The target is a DUF1579 domain-containing protein from Chloroflexota: MSTAEKHAALFAGRWVGETQGYDAPAHIWEITQNGPNLAIDTRWEGESRSMRLHATALADEPAIMLGETKAVLVGAQHFVIRGWDTNDTRGGVGPHYDVVFARPGLAELQSAAMWEAFNAANPLADE

The starting binder is a nanobody, numbered sequentially along its chain: QVQLQESGGGLVQPGGSLRLSCAASGTIIEDSVMGWYRQAPGKERELVASIVDEEIKIYAESVEGRFTISRDNVKNTLYLQMNSLKPEDTAMYYCRDNFYDSWGQGTQVTVSS

Modelled complex:
């Protein structure tokens, strides 16, 4: 099993995403692995309509790429996406979002603190 | 400021062992995804091992079964135990804190008969 496949495995399963800085429903993601590739069934909490996204794991770090956007594992139960353009797959230009994903359960309560720590550790150049 | 300092490299015969250390300051490595990388002359830097937590450790195929990543949270130090060393393990080895995207300066490992 390649390192990319091993990294992909860390993202498989269910995740609950909290958008930072916005009052929005949670993202509900179900991630299925096929080798280094991932299929992501995504929906808003409380809604039944879902979409499918695709990602590919990187070999040289525990991260996956959604198009040009990187999702980075920041602990066993959390990953972050910074600057995600959720309209990219639709050919539009829209706002960029920061989202922290947690495994369901207790880890969800820690998403805001995890984002604050990550954001402080990785400041953007423009403040 | 996160600072990482590697040590423990050196010259060793094939089949030998070394333990690399990465002393960290400005971060608590217990909370970070950490890794060891290596770069041989004329090659790209490659992942050797990652530790996500004590239950989840990832190894490159070329080192699996021979190398062990670990950390001592009291000393805030990351380790790489390297056993059954081969000449192809010769490289500069780097410690990385993925949470802070920080790198050490490296320690040279040379495996030569």
């Amino acid at each position: 099993m390649s390192t990319a496949e091993k990294h992909a495995a860390l993202f498989a399963g269910r995740w609950v995403g909290e958008t930072q800085g916005y009052d929005a429903p949670a993202h509900i993601w179900e991630i299925t692995q096929n080798g280094p590739n991932l299929a992501i069934d995504t929906r808003w909490e409380g809604e039944s309509r879902s979409m499918r996204l695709h990602a590919t794991a990187l070999a040289d770090e525990p991260a996956i790429m959604l198009g040009e956007t990187k999702a980075v594992l920041v602990g066993a139960q959390h990953f972050v996406i910074r600057g995600w353009d959720t309209n990219d797959t639709r050919g539009g230009v829209g706002p960029h979002y920061d989202v922290v994903f947690a495994r369901p359960g207790l880890a969800e309560l820690q998403s805001a603190a995890m984002w604050e720590a990550f954001n402080a550790a990785n400041p953007l150049a423009d403040e | 400021q996160v600072q990482l300092q590697e040590s423990g490299g050196g010259l060793v015969q094939p089949g030998g062992s070394l333990r690399l250390s990465c002393a960290a300051s400005g971060t608590i490595i217990e909370d970070s995804v950490m890794g060891w990388y290596r770069q041989a002359p004329g090659k790209e830097r490659e992942l050797v091992a990652s530790i996500v937590d004590e239950e989840i450790k990832i190894y490159a195929e070329s080192v699996e079964g021979r190398f062990t990543i670990s950390r001592d949270n009291v000393k805030n130090t990351l380790y790489l135990q390297m056993n059954s060393l081969k000449p192809e393990d010769t490289a500069m080895y780097y410690c990385r804190d993925n949470f802070y995207d920080s790198w050490g300066q490296g320690t040279q490992v040379t495996v030569s008969s």

All structures and binding effects here are model predictions, and experiments might show something different.

## Step 1: Positions 56, 96 and 100

The binder's isoleucine 56 goes to leucine, arginine 96 to glutamate and tyrosine 100 to valine. Against the template, meaning the best design so far, the variant is predicted to bind far more weakly.

In the template, CDR2 residue Ile56 rests on the target's Leu10, while in CDR3, Arg96 forms a salt bridge with target Glu61 and Tyr100 lies against target Ala121. The variant cannot be placed reliably. Putting glutamate opposite glutamate may cause repulsion, but any of the substitutions could contribute.

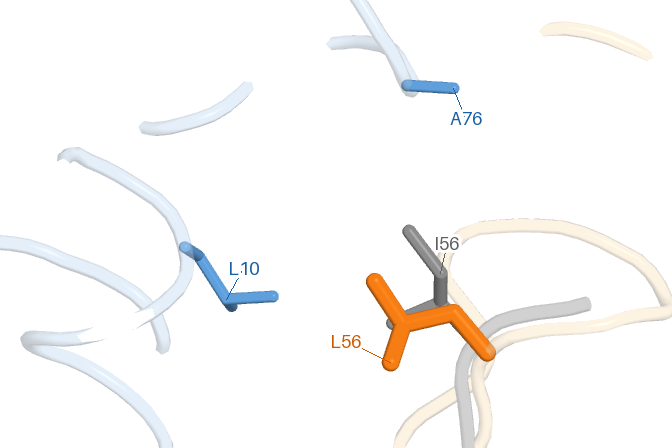
Isoleucine 56 to leucine near target Leu10 and Ala76, with the old side chain gray, the new one orange and target residues blue. Here and below, any dashes link polar atoms that lie close in one sampled model; only those that persist from model to model count as bonds in the text.

## Step 2: Positions 59, 96 and 100

Tyrosine 59 goes to isoleucine, arginine 96 to glutamate and tyrosine 100 to glutamate. In predicted binding, this is a large step backward from the template.

Again no dependable pose emerges. Tyr59, in CDR2, normally hydrogen-bonds to target Lys6 through its backbone, which isoleucine could also do. The added negative charges near target Glu61 and Ala121 are likelier suspects.

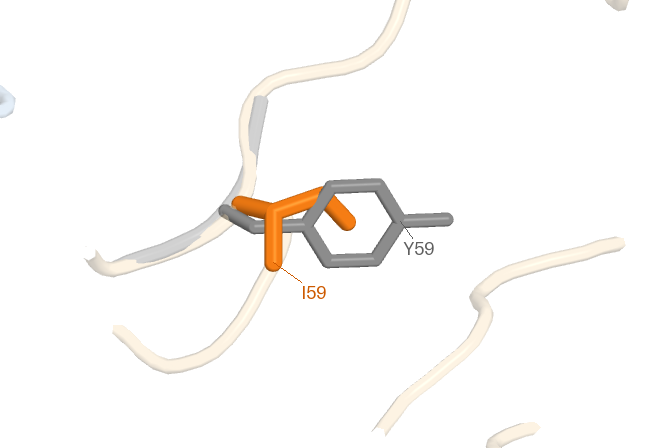
Tyrosine 59 to isoleucine, laid onto the template's pose, with no target residue close enough to draw.

## Step 3: Positions 31, 52 and 100

Aspartate 31 goes to leucine, valine 52 to alanine and tyrosine 100 to histidine. Binding is expected to decrease relative to the template.

CDR1 position 31 only grazes target Val74 either way, and His100 still meets target Ala121. The clearest change is in CDR2, where Val52 sits against target Leu73 and Ala76 but the shorter alanine hardly reaches them. Underfilling this hydrophobic patch may explain the decline, though it is not tested alone.

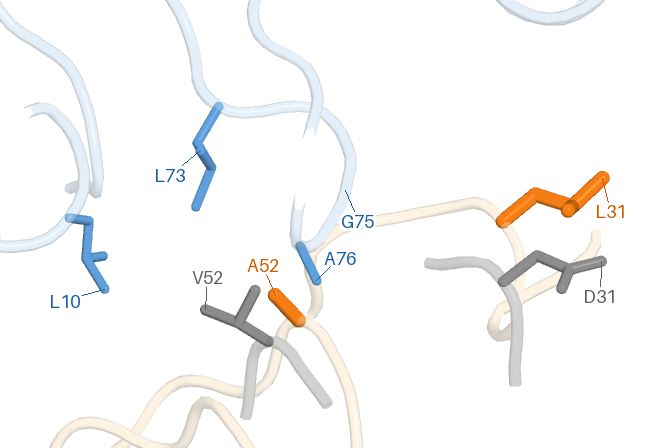
Valine 52 to alanine and aspartate 31 to leucine, with target Leu10, Leu73, Gly75 and Ala76.

## Step 4: Positions 33, 96 and 99

Valine 33 goes to phenylalanine, arginine 96 to tyrosine and phenylalanine 99 to valine. Predicted affinity goes down sharply.

In the template, Val33 of CDR1 and Phe99 of CDR3 both touch target Val74, and Phe99 also covers the target helix at Ala117, Phe118 and Ala121. The variant enlarges one side chain, shrinks the other and removes the charge at 96. It finds no convincing pose, and the causes cannot be separated.

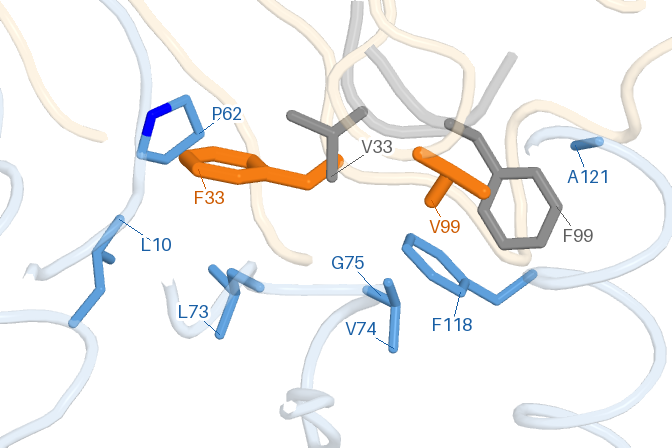
Phenylalanine 99 to valine and valine 33 to phenylalanine, with target residues including Leu73, Val74, Phe118 and Ala121.

## Step 5: Position 52

With valine 52 to tryptophan in place, predicted binding is much weaker than for the template.

This substitution alone leaves the binder without a reliable pose. The space beside target Leu73 and Ala76 accommodates valine but probably has no room for a rigid double ring.

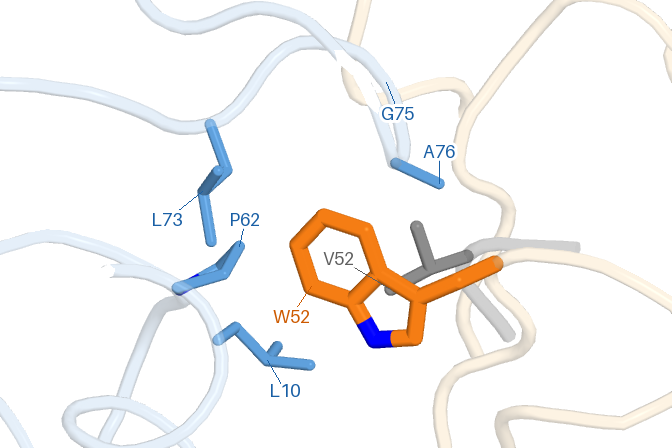
Valine 52 to tryptophan, with target Leu10, Pro62, Leu73, Gly75 and Ala76.

## Step 6: Position 59

Introduce tyrosine 59 to glutamate and you get essentially no shift in predicted binding.

Glu59 makes the same backbone hydrogen bond to target Lys6 as tyrosine does. The side chain takes no part in that bond, which likely explains why such different chemistry is tolerated. The template keeps tyrosine.

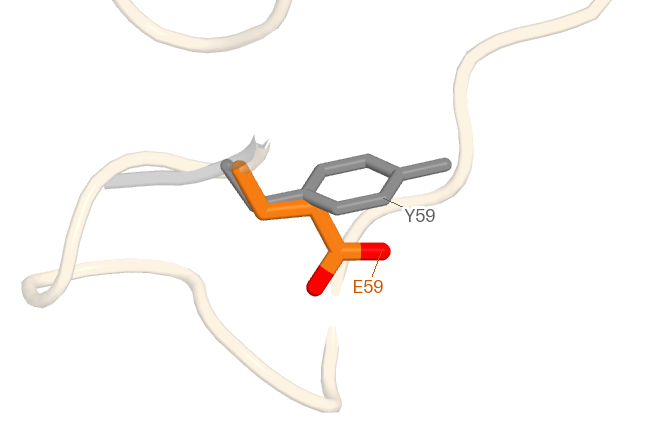
Tyrosine 59 to glutamate, with no target residue near enough to show.

## Step 7: Position 96

Arginine 96 goes to lysine. Compared with the template, the variant is predicted to bind tighter.

Lys96 stays positive but only skims target Glu61, giving up the salt bridge. Hydrogen bonds from the binder's Tyr37 to target Asp60 and from Tyr59 to target Lys6 also disappear. In exchange, Val33 forms a backbone-to-backbone hydrogen bond with target Val74, and the binder's Val52 and Ile58 reach target Leu10. The smaller lysine may let the binder settle closer to the target's strand. This variant becomes the template.

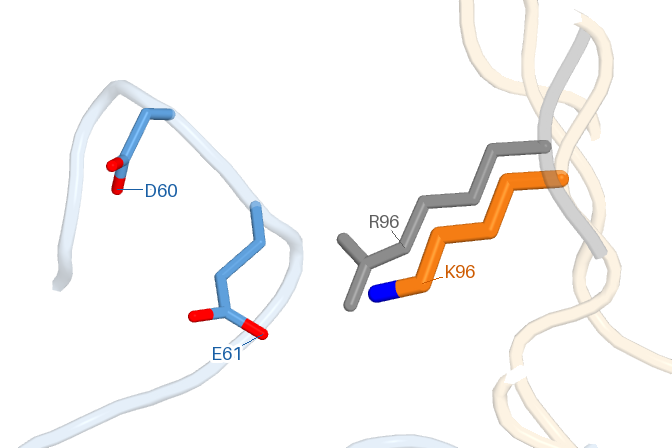
Arginine 96 to lysine, beside target Asp60 and Glu61.

## Step 8: Positions 32, 50 and 100

Serine 32 goes to aspartate, serine 50 to alanine and tyrosine 100 to arginine. For predicted binding, this is a major setback from the template.

Position 32 remains marginal to target Val74, Ala50 loses serine's faint contact with target Pro62, and Arg100 only brushes target Ala121 and Asn122. The binder's Asp101 gains a backbone hydrogen bond to that asparagine, but Val33 loses its bond to target Val74, suggesting a poorer fit along the strand.

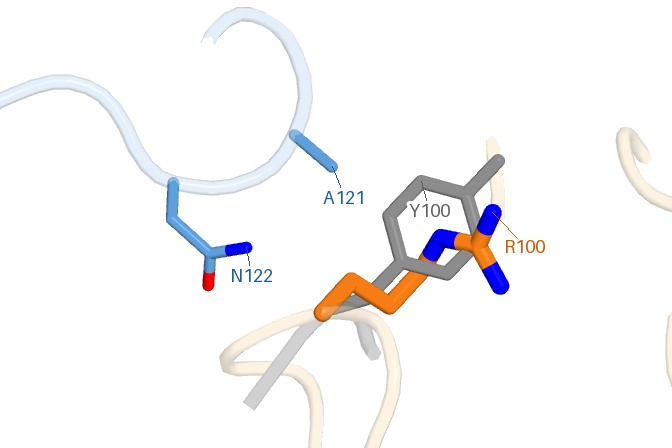
Tyrosine 100 to arginine, near target Ala121 and Asn122.

## Step 9: Positions 31, 52 and 99

Aspartate 31 goes to threonine, valine 52 to tyrosine and phenylalanine 99 to aspartate. Binding is expected to fall far below the template's.

The binder shifts to another pose. Tyr52 now meets target Trp44 and Thr86, Asp99 hydrogen-bonds to target Asn87, and Thr31 makes no lasting contact. Val33 leaves target Leu73 and Val74. A bulky ring at 52 and a charge at 99 both seem ill suited to the original hydrophobic site.

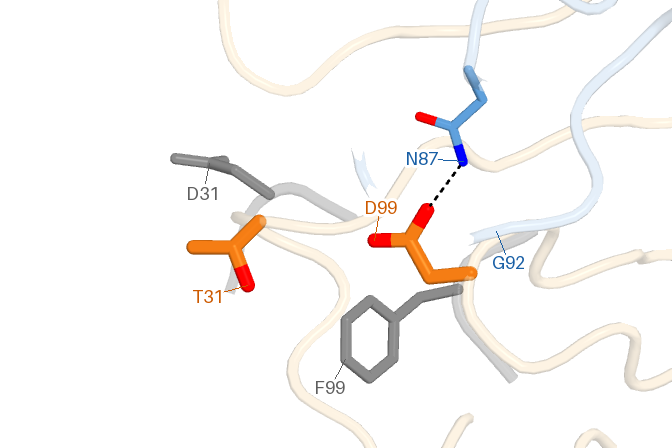
Phenylalanine 99 to aspartate and aspartate 31 to threonine, with the old binder laid onto the new pose near target Asn87 and Gly92.

## Step 10: Position 100

Tyrosine 100 goes to arginine, this time alone. Predicted affinity goes down.

Arg100 still lies against target Ala121, and the binder's Tyr37 and Tyr59 regain their hydrogen bonds, but the backbone bond between Val33 and target Val74 is lost. A flat ring may suit this nonpolar spot better than a flexible, charged chain. The decline is smaller than in step 8, so the serine substitutions probably add to the damage there.

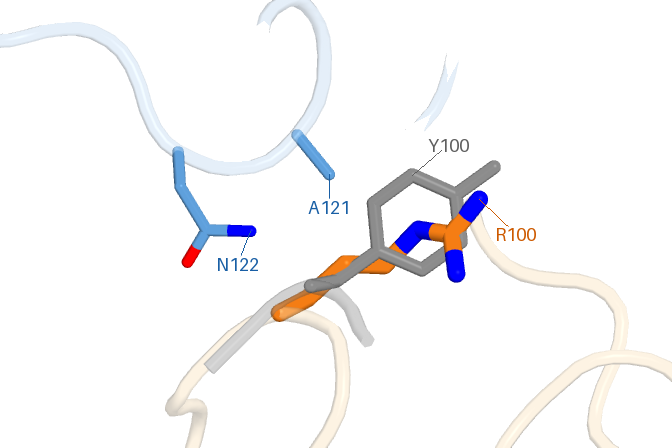
Tyrosine 100 to arginine on its own, with target Ala121 and Asn122.

## Step 11: Position 58

With isoleucine 58 to leucine in place, modelled binding is far weaker than for the template.

Ile58, in CDR2, fits against Lys6, His7 and Leu10 on the target's first helix. Leucine keeps Lys6 and Leu10 but misses His7. These side chains are isomers, so branching appears to matter, although the lost contact hardly accounts for so large a drop.

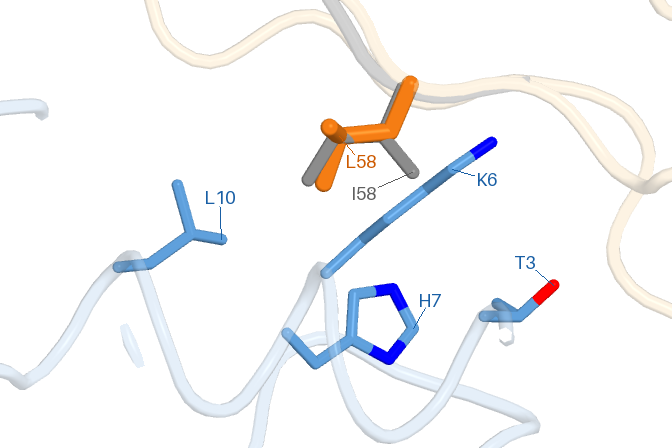
Isoleucine 58 to leucine, against target Thr3, Lys6, His7 and Leu10.

## Step 12: Position 33

Introduce valine 33 to leucine and you get a decline in predicted binding.

Val33 nestles against target Leu73, Val74 and Gly75. Leucine preserves the backbone bond to Val74 but trades Gly75 for target Pro62. The extra carbon may fit awkwardly where the two backbones come so close.

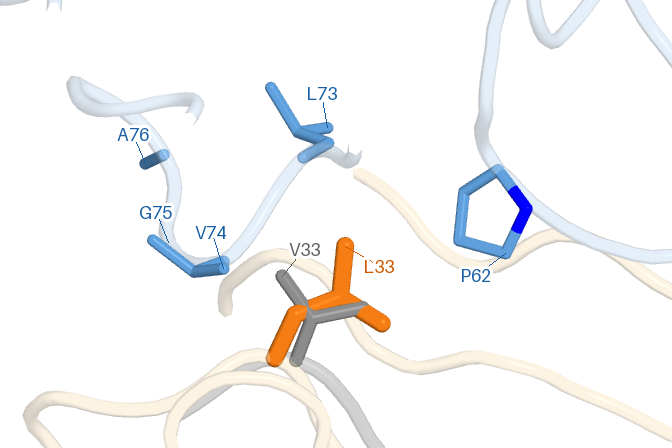
Valine 33 to leucine, with target Pro62, Leu73, Val74 and Gly75.

## Step 13: Positions 31, 99 and 101

Aspartate 31 goes to leucine, phenylalanine 99 to leucine and aspartate 101 to asparagine. Set beside the template, the variant is predicted to bind tighter.

Leu31 remains peripheral. Leu99 keeps contact with target Val74, Met114 and Ala117 while releasing Phe118, and the binder's Tyr100 now reaches Ala117 too. Asp101 had no stable partner, whereas Asn101 touches and hydrogen-bonds to target Asn122; its neutral amide can both donate and accept such bonds. CDR3 may fit the helix better, but no single substitution can take the credit. All three enter the template.

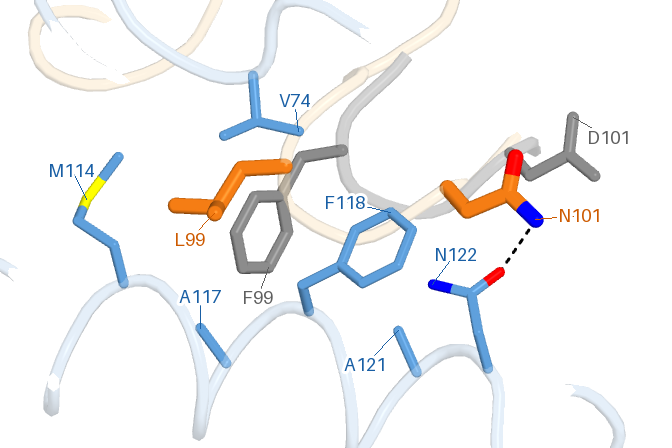
Phenylalanine 99 to leucine and aspartate 101 to asparagine, with target residues including Val74, Met114, Ala117 and Asn122.

## Step 14: Position 52

Valine 52 goes to leucine. In terms of predicted binding, this is a step backward from the template.

Leu52 touches the same target residues, Leu10, Leu73 and Ala76, but the binder's Ile56 loses hold of Leu10. Even modest extra bulk seems to crowd this site. Together with the alanine, tryptophan and tyrosine variants, this suggests a narrow size preference.

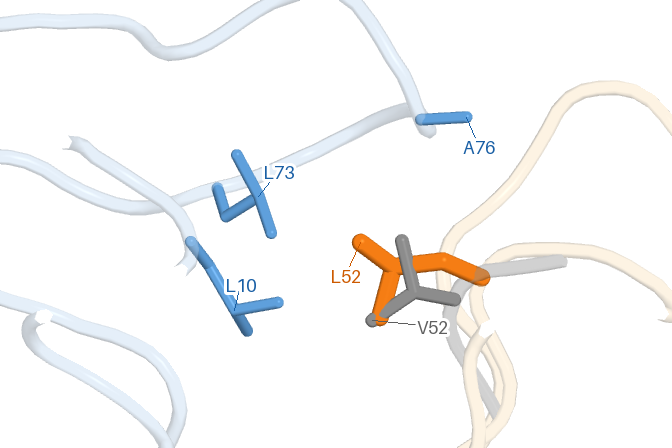
Valine 52 to leucine, among target Leu10, Leu73 and Ala76.

## Step 15: Positions 31, 98 and 99

Leucine 31 goes to tyrosine, asparagine 98 to alanine and leucine 99 to phenylalanine. Binding is expected to decrease greatly relative to the template.

Tyr31 stays at the margin, and Phe99 spreads farther along the target helix. However, Ala98 cannot make the hydrogen bond that Asn98, in CDR3, forms with the backbone of target Leu73, and Val33 loses its bond to target Val74. Wider helix contact apparently fails to offset a looser hold on the strand.

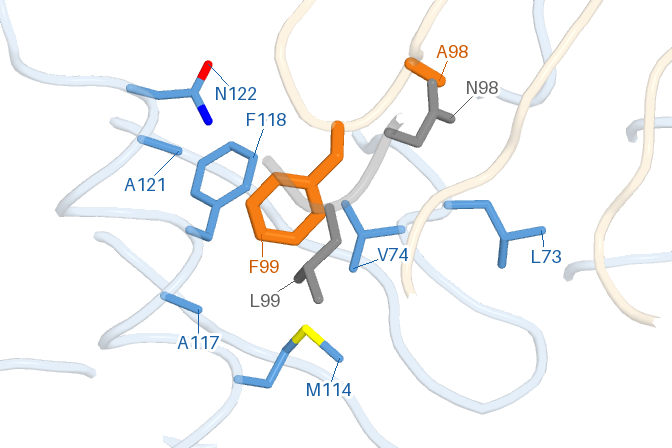
Leucine 99 to phenylalanine and asparagine 98 to alanine, with target residues including Leu73, Val74, Phe118 and Ala121.

## Step 16: Position 98

Asparagine 98 goes to leucine, and predicted affinity goes down.

Leucine is similar in size and leans on target Pro62, but it has no amide to bond with the backbone of target Leu73. That polar link appears to be worth more than the hydrophobic contact replacing it.

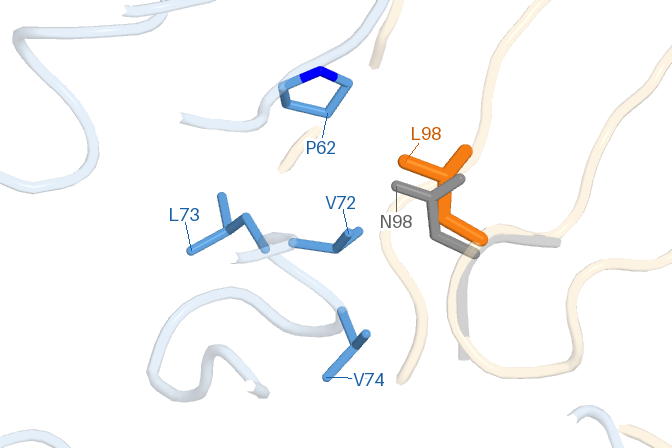
Asparagine 98 to leucine, with target Pro62, Val72, Leu73 and Val74.

## Step 17: Position 98 again

With asparagine 98 to arginine in place, computed binding is weaker than for the template.

Arg98 reaches target Pro62 and forms a salt bridge with target Glu61. Yet the bond to the target's Leu73 backbone is gone, and the binder's Ile56 slips off target Leu10. As in step 7, the design with a salt bridge to Glu61 fares less well.

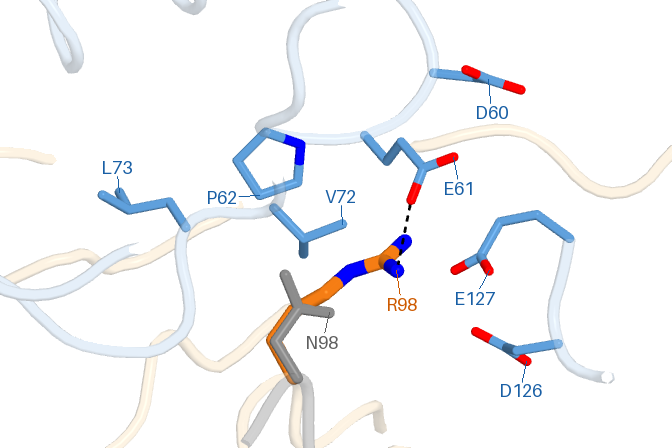
Asparagine 98 to arginine, with target residues including Asp60, Glu61, Pro62 and Leu73.

## Step 18: Position 53

Introduce aspartate 53 to isoleucine and you get no real shift in predicted binding.

Either side chain at this CDR2 position only grazes target Ala76. Elsewhere, Leu99 gains a backbone hydrogen bond with target Phe118, while Ile56 loses target Leu10 and Asn101 loses its bond to target Asn122. These changes may roughly cancel, and the template keeps aspartate.

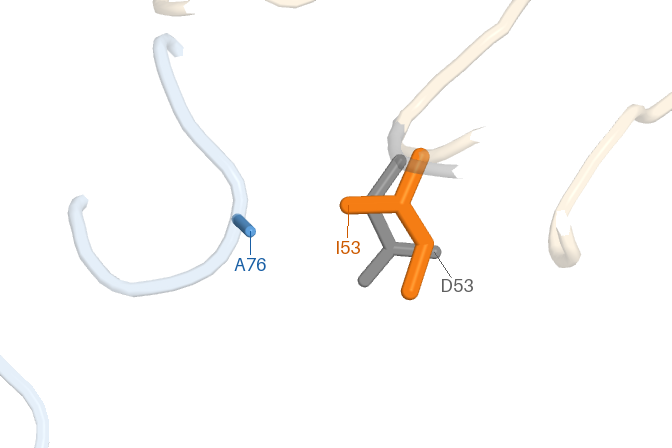
Aspartate 53 to isoleucine, beside target Ala76.

## Step 19: Position 33

Valine 33 goes to isoleucine. Against the template, the variant is predicted to bind much more weakly.

Ile33 still touches target Leu73, Val74 and Gly75, but the backbone bond to Val74 breaks and the binder's Val52 loses target Leu73. The added methyl group may wedge the surfaces apart. Leucine, which keeps that bond, costs less.

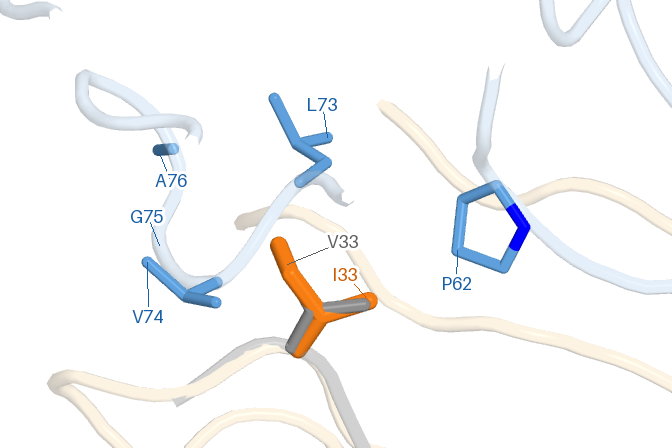
Valine 33 to isoleucine, with target Pro62, Leu73, Val74 and Gly75.

## What the target favors

The best design overall comes from step 13 and carries aspartate 31 to leucine, arginine 96 to lysine, phenylalanine 99 to leucine and aspartate 101 to asparagine. It has a confidently modelled interface and is predicted to bind far better than the starting nanobody.

Its sequence is: QVQLQESGGGLVQPGGSLRLSCAASGTIIELSVMGWYRQAPGKERELVASIVDEEIKIYAESVEGRFTISRDNVKNTLYLQMNSLKPEDTAMYYCKDNLYNSWGQGTQVTVSS

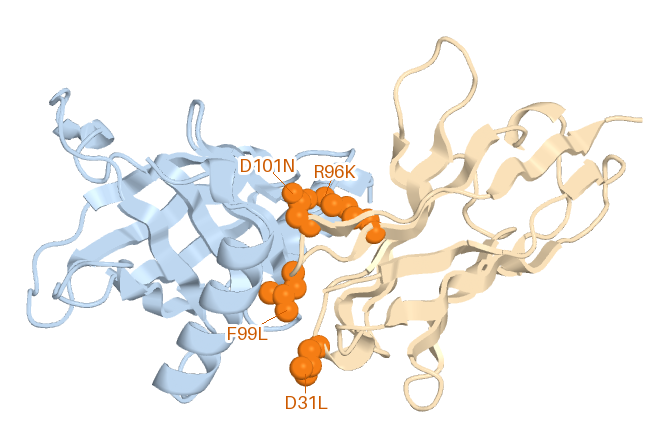
The final complex, with the target pale blue, the binder pale orange and side chains that differ from the start as orange spheres.

The predictions favor a close fit along the target's Leu73 to Gly75 strand, secured by backbone pairing from the binder's Val33 and a hydrogen bond from its Asn98. Beside this, they favor precisely shaped aliphatic side chains: Val52 and Ile58 gather with Ile56 around target Leu10. Framework residues Leu47 and Glu64 also meet target Asp60 and Lys6, respectively.

At the target's Met114 to Asn122 stretch, the favored combination is hydrophobic Leu99, aromatic Tyr100 and neutral, polar Asn101. Lysine is preferred to arginine at binder position 96, while 53 and 59 tolerate the very different side chains tried.

The predictions argue against enlarging binder residues 33 or 52, changing the branching at 58, removing the amide at 98 or placing arginine at 100. They also disfavor gaining a salt bridge to target Glu61 at the expense of hydrogen bonds to the strand.